Engineer: The target is an SCP-2 sterol transfer family protein from Myxococcota.

Target sequence: MDVKKIFEGMPSRYIKGSVDKATTYYFSIGDSKFTVKIDADAATVEQGKTVEKADVILKTTPALFEKMVLKGKAPGPIDIARGKIKTNDPMGLQKLRTMFDFKGL

Starting nanobody sequence: EVQLVESGGGVVQPGGSLRLSCAASGFTFSSYNMSWVRQAPGKGPEWVSSIDDESDIILYADSVKGRFTISRDNSKNTLYLQMNSLRPEDTALYYCARDKYNSYLGPGAFSFDHSSQGTLVTVSS

Computed backbone of the complex, before any changes:
Amino acid sequence: MDVKKIFEGMPSRYIKGSVDKATTYYFSIGDSKFTVKIDADAATVEQGKTVEKADVILKTTPALFEKMVLKGKAPGPIDIARGKIKTNDPMGLQKLRTMFDFKGL
Amino acid sequence: EVQLVESGGGVVQPGGSLRLSCAASGFTFSSYNMSWVRQAPGKGPEWVSSIDDESDIILYADSVKGRFTISRDNSKNTLYLQMNSLRPEDTALYYCARDKYNSYLGPGAFSFDHSSQGTLVTVSS
């Protein structure tokens, strides 16, 4: 799966009203980095880290990102113990799958 | 051999500031999450702050938010803690620690496999 294609599709797949207030996500997925700015009306995607501080941060591998985002599988305790996922807000990550319509990928 | 050596402790009046440093050697510092931990007299260890390898994820205990700033310089293998607006309750032995697992930095328990000996910070009038 091409991580860049997933992120490029996010603006058009955003489900309006998924957040109550402006929320910024930062993703470091393998070697790829994206900043996603979300409000009630839209999601915009920028390449790289474009803010000093994001509300929700996810650092993981491309394979685990695809599994979590597209296949809806939670990371296991072993994935966490082996350093495969870093986040400041596990609940914010859980919400990510409900904010976007990834059906049809 | 993994070594963590801290410095910068001392005696300061309430409202004052101190900057702690922790010099790391014997491992690839830039690959590890790092933390500051403190232990007040007669109390158990209290986690203070953590920072991930690239300084993207930074966490603080509620008791220090807004007053303390963790940072790191991977080119110098050094971890820092800037402590401002110090209170008598901040009096403790402060030490730095290396995260065992390097994953998931949400608030909560951390596992450390190496720590420094500690530097005393005393906040008193």
């Amino acid at each position: 799966m091409d991580v860049k294609k997933i992120f490029e599709g996010m603006p058009s797949r955003y489900i309006k009203g998924s957040v109550d207030k402006a929320t910024t996500y930062y993703f470091s997925i393998g070697d790829s980095k994206f900043t996603v700015k979300i409000d009630a009306d839209a999601a915009t995607v920028e390449q790289g880290k474009t803010v000093e501080k994001a509300d929700v941060i996810l650092k993981t591998t491309p394979a685990l990102f695809e599994k979590m985002v597209l296949k809806g599988k939670a990371p296991g305790p072993i994935d966490i113990a082996r350093g495969k996922i870093k986040t400041n807000d596990p609940m914010g990550l859980q919400k990510l799958r409900t904010m976007f319509d990834f059906k049809g990928l | 051999e993994v070594q963590l050596v801290e410095s910068g402790g001392g005696v300061v009046q309430p409202g004052g500031s101190l900057r702690l440093s922790c010099a790391a050697s014997g491992f690839t510092f830039s690959s590890y999450n790092m933390s500051w931990v403190r232990q007040a007299p007669g109390k158990g260890p209290e986690w203070v702050s953590s920072i991930d390898d690239e300084s993207d994820i930074i966490l603080y205990a509620d008791s220090v938010k807004g007053r303390f700033t963790i940072s790191r310089d991977n080119s110098k293998n050094t971890l820092y803690l800037q402590m401002n607006s110090l209170r008598p309750e901040d009096t403790a032995l402060y030490y730095c620690a290396r995260d065992k697992y390097n994953s998931y930095l949400g608030p909560g328990a951390f596992s450390f496999d190496h720590s420094s000996q500690g530097t005393l910070v005393t906040v008193s009038s």

Analyst: Every structure and outcome here is computed, and none is measured.

Engineer: Numbering sequentially along each chain, binder Tyr101 rests against target Ala81. Is Tyr101His likely to hurt the interaction?

Analyst: Yes, it is predicted to hurt badly. The candidate has no reliable placement on the target, so there are no new contacts to read. The smaller, more polar histidine ring may cover the alanine methyl group less well.

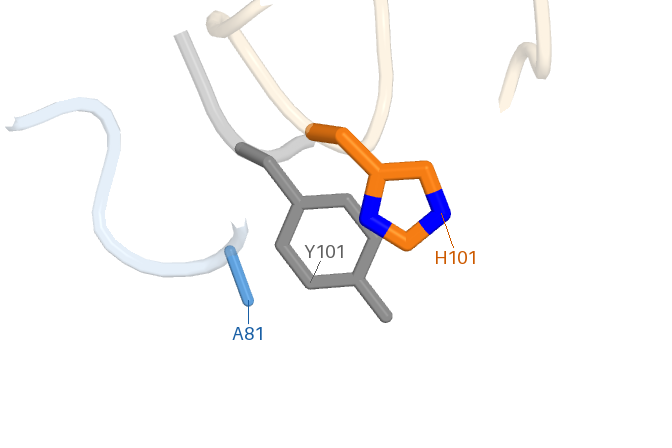
Tyr101His near target Ala81, with the old side chain in gray, the new one in orange and target residues in blue. Dashes in these pictures mark polar contacts in a single prediction; a bond that most other predictions lack is treated as absent in the text.

Engineer: Binder Asp52 forms a salt bridge with target Lys59. In the model, does Asp52Ile tighten or loosen the complex?

Analyst: It loosens the modelled complex greatly, leaving the binder's position uncertain. Isoleucine cannot pair with a lysine's charge, and it probably puts a greasy branch where the target favors an acid.

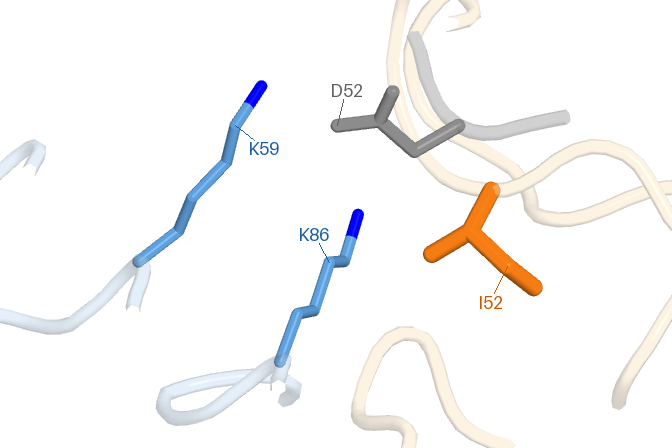
Asp52Ile with target Lys59 and Lys86.

Engineer: The backbone of binder Tyr104 hydrogen-bonds to that of target Ile85. How would you describe the impact of Tyr104Phe on binding?

Analyst: Strongly positive, by prediction, and this candidate becomes the parent. Phe104 keeps that bond, adds a backbone bond to target Thr87 and lies against target Lys86. Binder Ser103 gains a hydrogen bond to the backbone of target Lys84, and both it and binder Leu105 now contact target Ile85. Removing the hydroxyl may let the loop settle more closely along the target strand.

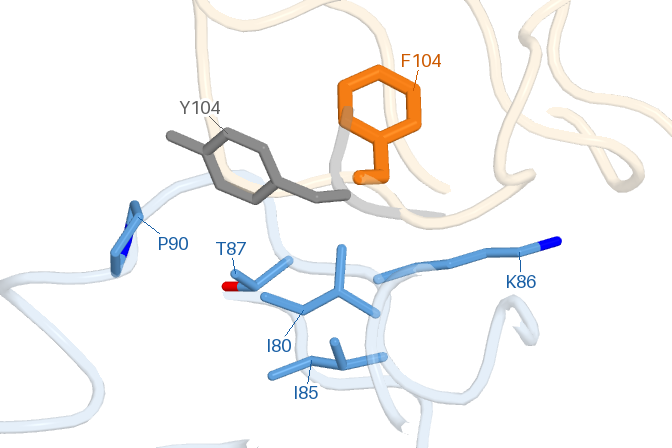
Tyr104Phe with target Ile80, Ile85, Lys86, Thr87 and Pro90.

Engineer: Binder Ser103 hydrogen-bonds to the target backbone at Ile80, Lys84 and Ile85, and nestles against both isoleucines. Is Ser103Gly worth it?

Analyst: Probably not; binding is predicted to fall. Glycine only grazes target Gly83, Ile85 and Lys86. The serine hydroxyl likely anchors the loop to the target backbone, which glycine has no side chain to do.

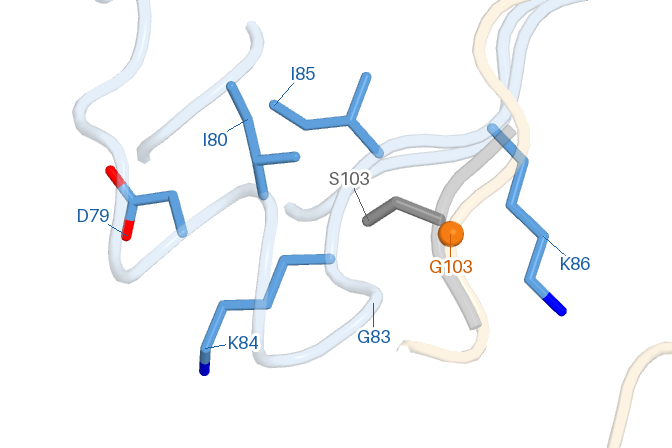
Ser103Gly with target Ile80, Gly83, Lys84, Ile85 and Lys86.

Engineer: Binder Glu54 makes a salt bridge to target Lys59. Is binding lower or higher after Glu54Trp?

Analyst: Much lower, in the prediction. Tryptophan hardly reaches that lysine. Binder Asp56 now leans on it, while binder Ser103 loses its bond to target Lys84. Trading a charge pair for a bulky neutral ring is the likely cost.

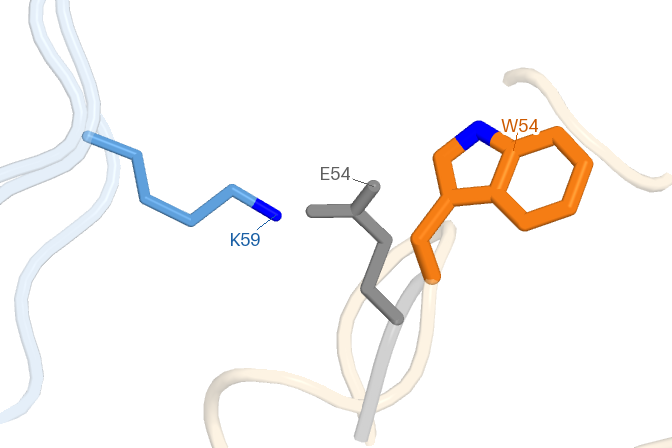
Glu54Trp beside target Lys59.

Engineer: I only have budget for mutations that improve binding. Binder Ile58 has no consistent contact with the target. Does Ile58Tyr qualify?

Analyst: It doesn't; predicted binding goes down. Tyrosine makes no lasting contact either, so the contacts do not explain the loss.

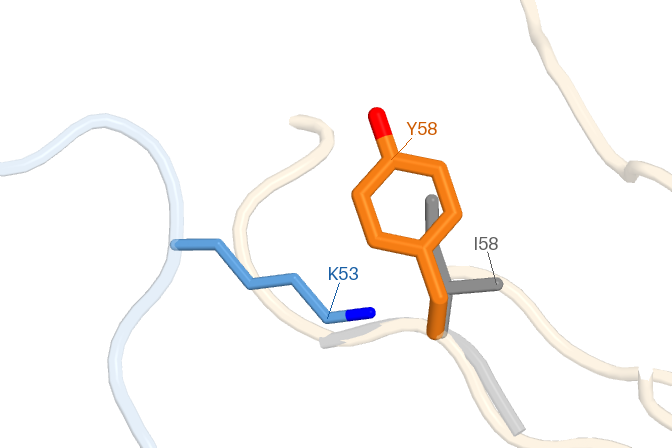
Ile58Tyr with target Lys53.

Engineer: Binder Ile57 sits against the target's own Ile57, along with target Lys86, Thr87 and Asn88. Is Ile57Thr likely to hurt?

Analyst: Yes, a large loss is expected, and no dependable arrangement of the complex emerges. Threonine keeps the branching but is shorter and polar, so it probably fills this patch poorly.

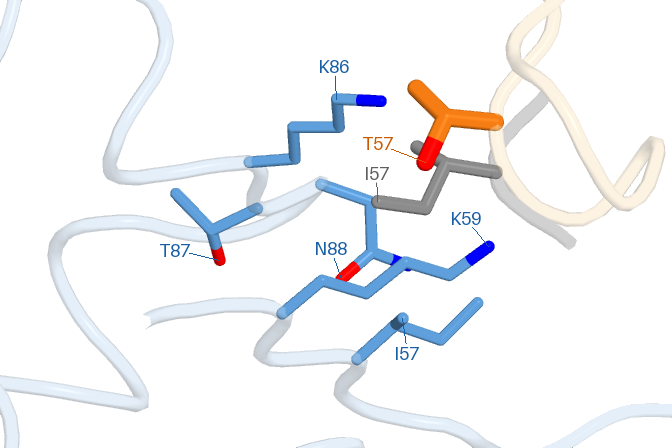
Binder Ile57Thr with target Ile57, Lys59, Lys86, Thr87 and Asn88.

Engineer: Binder Asp53 forms salt bridges with target Lys59 and Lys86. Does Asp53Ala tighten or loosen the modelled complex?

Analyst: It loosens the modelled complex. Alanine keeps only a glancing contact with target Lys86. The carboxylate presumably helps by balancing the neighboring positive charges, which a methyl group cannot do.

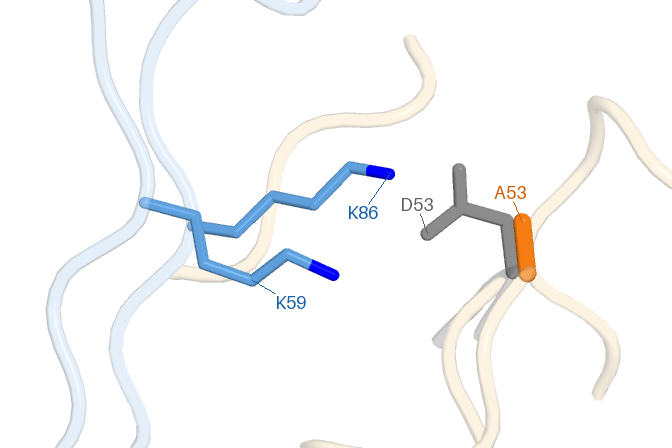
Asp53Ala with target Lys59 and Lys86.

Engineer: Binder Asn102 just brushes target Gly83 and Lys86. What impact does Asn102Thr have on binding?

Analyst: Negative, according to the prediction. Threonine gains a hydrogen bond to the backbone of target Gly83, and binder Asp56 settles against target Lys59. However, binder Asn33 loses its hydrogen bond to target Lys86, and binder Tyr101 its backbone bond to target Gly83. The local gain may come at the price of shifting the rest of the interface.

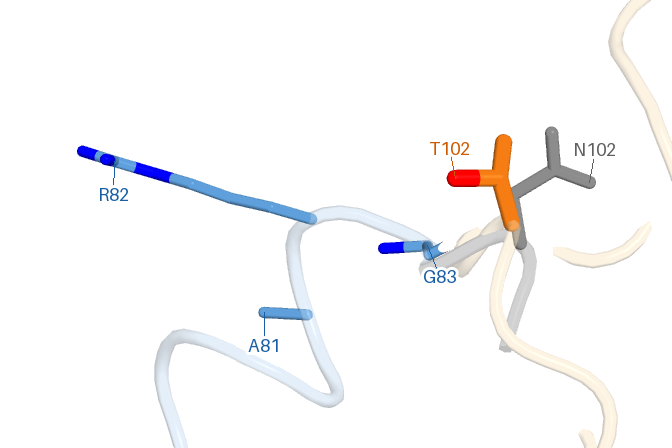
Asn102Thr with target Ala81, Arg82 and Gly83.

Engineer: In the parent, binder Asn33 still hydrogen-bonds to target Lys86. I'm thinking about Asn33Tyr. Worth it?

Analyst: Probably not; binding is predicted to fall steeply. The binder cannot be placed with any certainty. A large ring may simply not fit where the short amide meets the lysine.

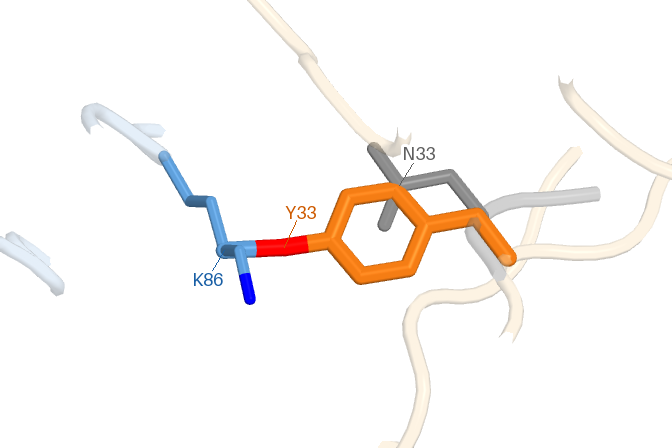
Asn33Tyr beside target Lys86.

Engineer: At that same hydrogen bond to target Lys86, is binding lower or higher after Asn33Asp?

Analyst: Predicted binding is much higher, so the parent now carries Asn33Asp+Tyr104Phe. Asp33 lies against target Lys86 and forms a salt bridge with it. Binder Asp56, Ser103 and Phe104 gain contact with target Tyr26, Gly83 and Thr87, respectively. Binder Tyr101 gives up its backbone bond to target Gly83, and binder Ser103 its packing against target Ile85. Aspartate likely helps by adding a complementary charge with almost no change in shape.

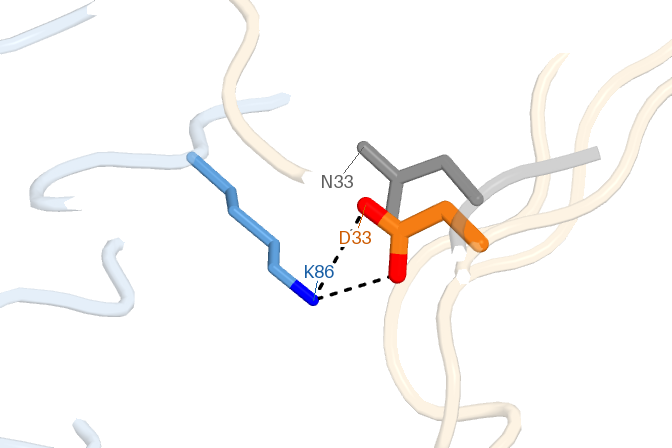
Asn33Asp beside target Lys86.

Engineer: Binder Tyr101 still rests on target Ala81. Does Tyr101Asn qualify as an improvement?

Analyst: It doesn't; computed binding goes down. Asparagine merely skims target Gly83, and binder Leu105 loses contact with target Pro75 and Pro90. That suggests the tyrosine ring also helps position the rest of its loop.

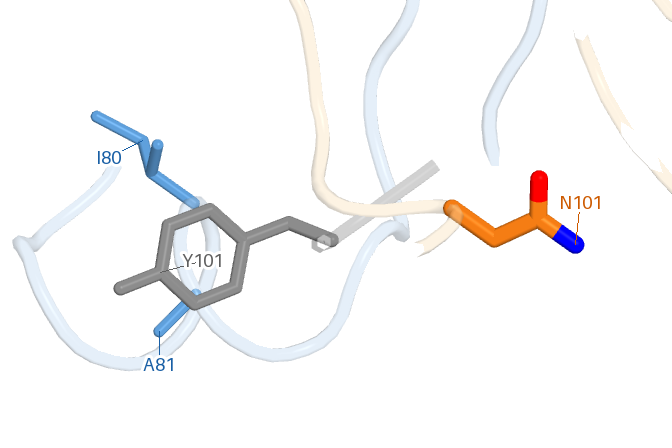
Tyr101Asn with target Ile80 and Ala81.

Engineer: Binder Ser103 now hydrogen-bonds to the target backbone at Ile80 and Ile85, and fits against target Ile80 and Gly83. Is Ser103Asp likely to hurt?

Analyst: Yes, severely, in the prediction, which finds no trustworthy binding position. Aspartate is larger and normally cannot donate a hydrogen bond from its side chain. Its charge may also sit badly near backbone carbonyls.

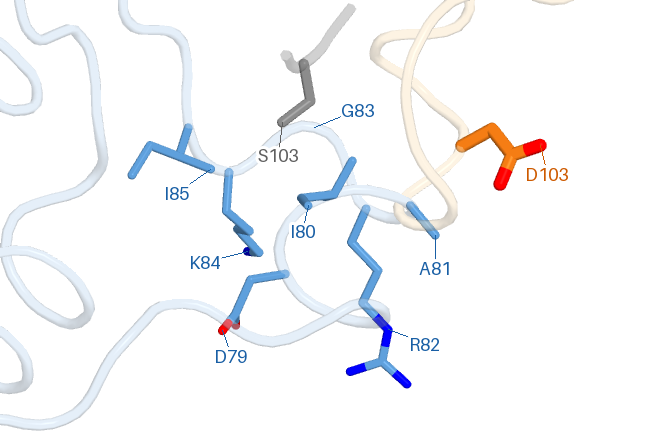
Ser103Asp laid onto the parent's pose, with target Asp79 through Ile85.

Engineer: Binder Glu54 pairs with target Lys59. Does Glu54Asp tighten or loosen the complex?

Analyst: It loosens it in the model. The salt bridge survives, but binder Asp56 parts from target Tyr26, and binder Leu105 from target Pro75. The shorter acid may make the binder shift to reach the lysine, so length seems to matter alongside charge.

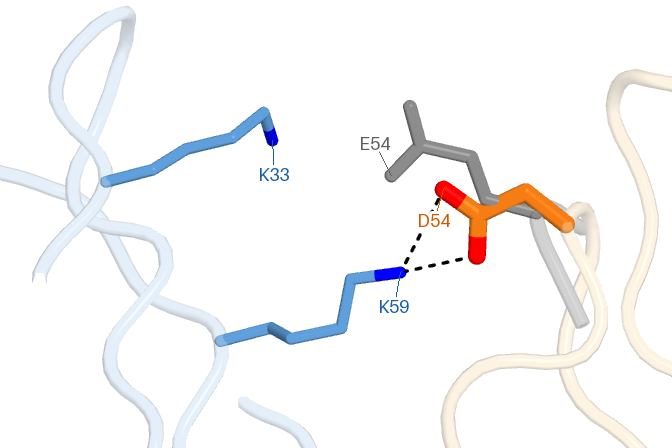
Glu54Asp with target Lys33 and Lys59.

Engineer: Back to binder Ser103 and its bonds to the backbone of target Ile80 and Ile85. How would you describe the impact of Ser103Glu?

Analyst: Strongly negative, by prediction, and the complex has no well-defined geometry. A longer acid does not rescue this position. Together with glycine and aspartate, it points to a snug site suited to a small hydroxyl side chain.

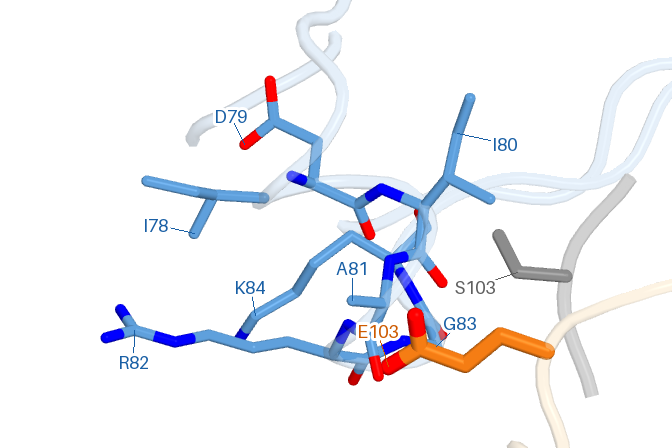
Ser103Glu laid onto the parent's pose, with target Ile78 through Lys84.

Engineer: What about Tyr101Lys, replacing the binder ring that rests on target Ala81? Worth it?

Analyst: Probably not; a large drop in binding is predicted. Lysine finds no stable partner. Binder Phe104 gains contact with target Ile85, while binder Leu105 forms a backbone bond to that residue and touches target Lys86. But binder Ser103 loses its hold on target Ile80, and binder Asp56 leaves target Tyr26. Without the ring, the loop appears to slip into a poorer alignment.

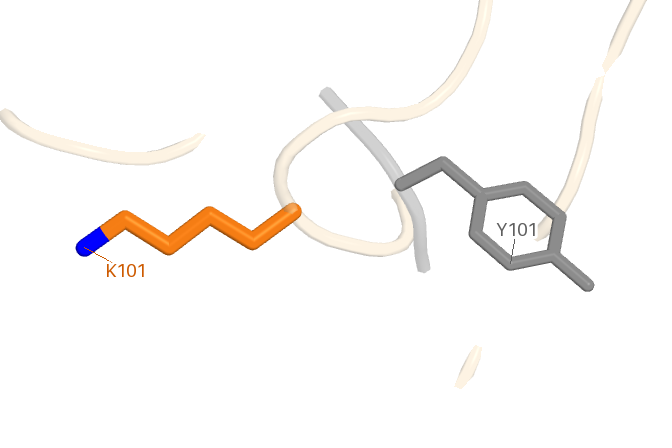
Tyr101Lys with the parent laid onto the new pose and no target residue close enough to draw.

Engineer: Binder Leu105 lies among target Pro75, Ile80, Ile85, Thr87 and Pro90. Is binding lower or higher after Leu105Ile?

Analyst: Lower, as computed. Isoleucine touches the same residues, so the contacts alone give no explanation. Branching nearer the backbone might suit this largely hydrophobic patch less well.

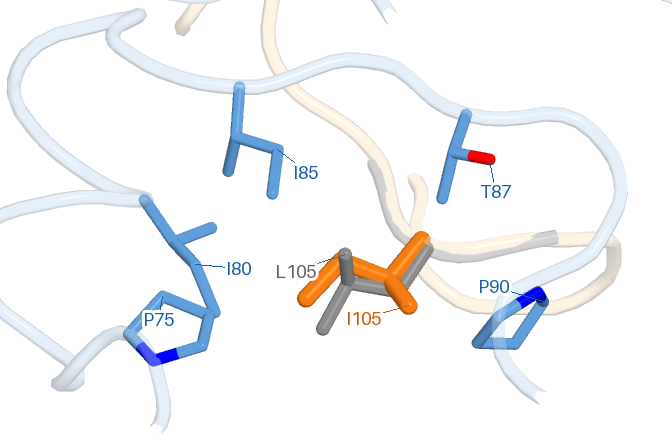
Leu105Ile with target Pro75, Ile80, Ile85, Thr87 and Pro90.

Engineer: Binder Asp33 sits against target Lys86 in a salt bridge. If I can only afford gains in binding, does Asp33Glu qualify?

Analyst: It doesn't; predicted binding drops sharply, and the binder's placement becomes unreliable. The charge is unchanged, so the extra methylene is the likely problem. As with tyrosine here, the site seems to have room only for a short side chain.

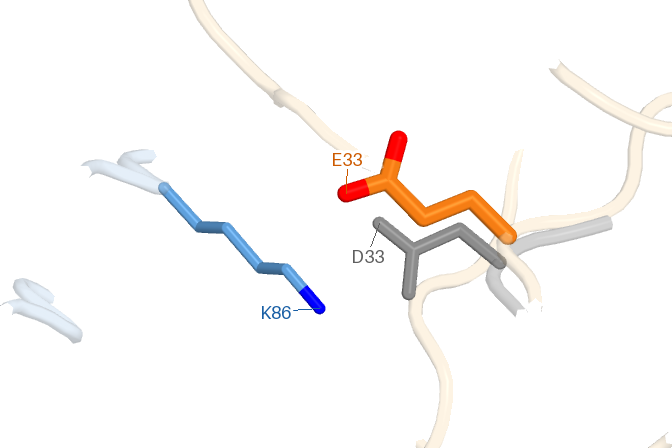
Asp33Glu beside target Lys86.

Engineer: Is Tyr101Asp, at the binder's contact with target Ala81, likely to hurt the interaction?

Analyst: Yes, a large loss is predicted, with no convincing bound arrangement. A small charged group is probably a poor substitute for a broad ring against alanine, consistent with the losses for histidine, asparagine and lysine.

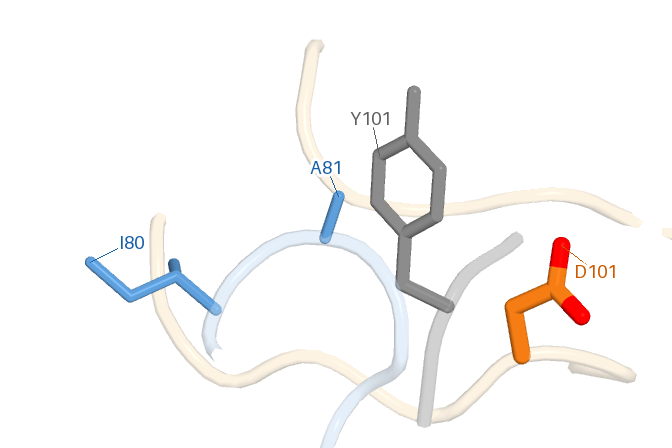
Tyr101Asp with target Ile80 and Ala81.

Engineer: Which candidate is best overall?

Analyst: Asn33Asp+Tyr104Phe. It is predicted to bind far better than the starting nanobody, and its interface is modelled with confidence.

Final sequence: EVQLVESGGGVVQPGGSLRLSCAASGFTFSSYDMSWVRQAPGKGPEWVSSIDDESDIILYADSVKGRFTISRDNSKNTLYLQMNSLRPEDTALYYCARDKYNSFLGPGAFSFDHSSQGTLVTVSS

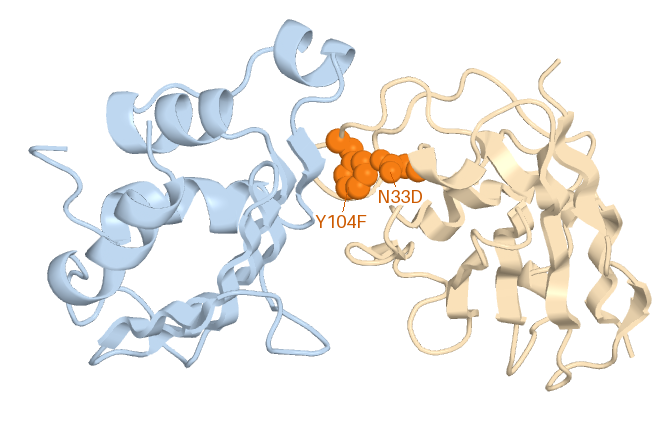
The whole final complex, with the target in pale blue, the binder in pale orange and the side chains of Asn33Asp+Tyr104Phe as orange spheres.

Engineer: What does this target want from a binder?

Analyst: The predictions favor acids of suitable length facing its lysines. Binder Asp33 pairs with target Lys86, binder Asp52 and Glu54 with target Lys59, and binder Asp53 with both. Short aspartate is preferred at 33 and longer glutamate at 54. Binder Asp56 also pairs with target Lys49 and Lys59, though no mutation tests it. Beside these acids, binder position 57 favors hydrophobic isoleucine over threonine.

They also favor a binder loop that pairs backbone to backbone with the target strand at Ile85 and Thr87, through binder Phe104 and Gly106. That loop does best with tyrosine at 101, a small serine hydroxyl at 103, phenylalanine at 104 and leucine at 105 on the hydrophobic patch.

The predictions argue against neutralizing binder positions 52 to 54, enlarging 33, putting an acid or glycine at 103, or trading the tyrosine at 101 for smaller polar or charged residues. Even swaps that keep the same charge or the same contacts can lower predicted binding here.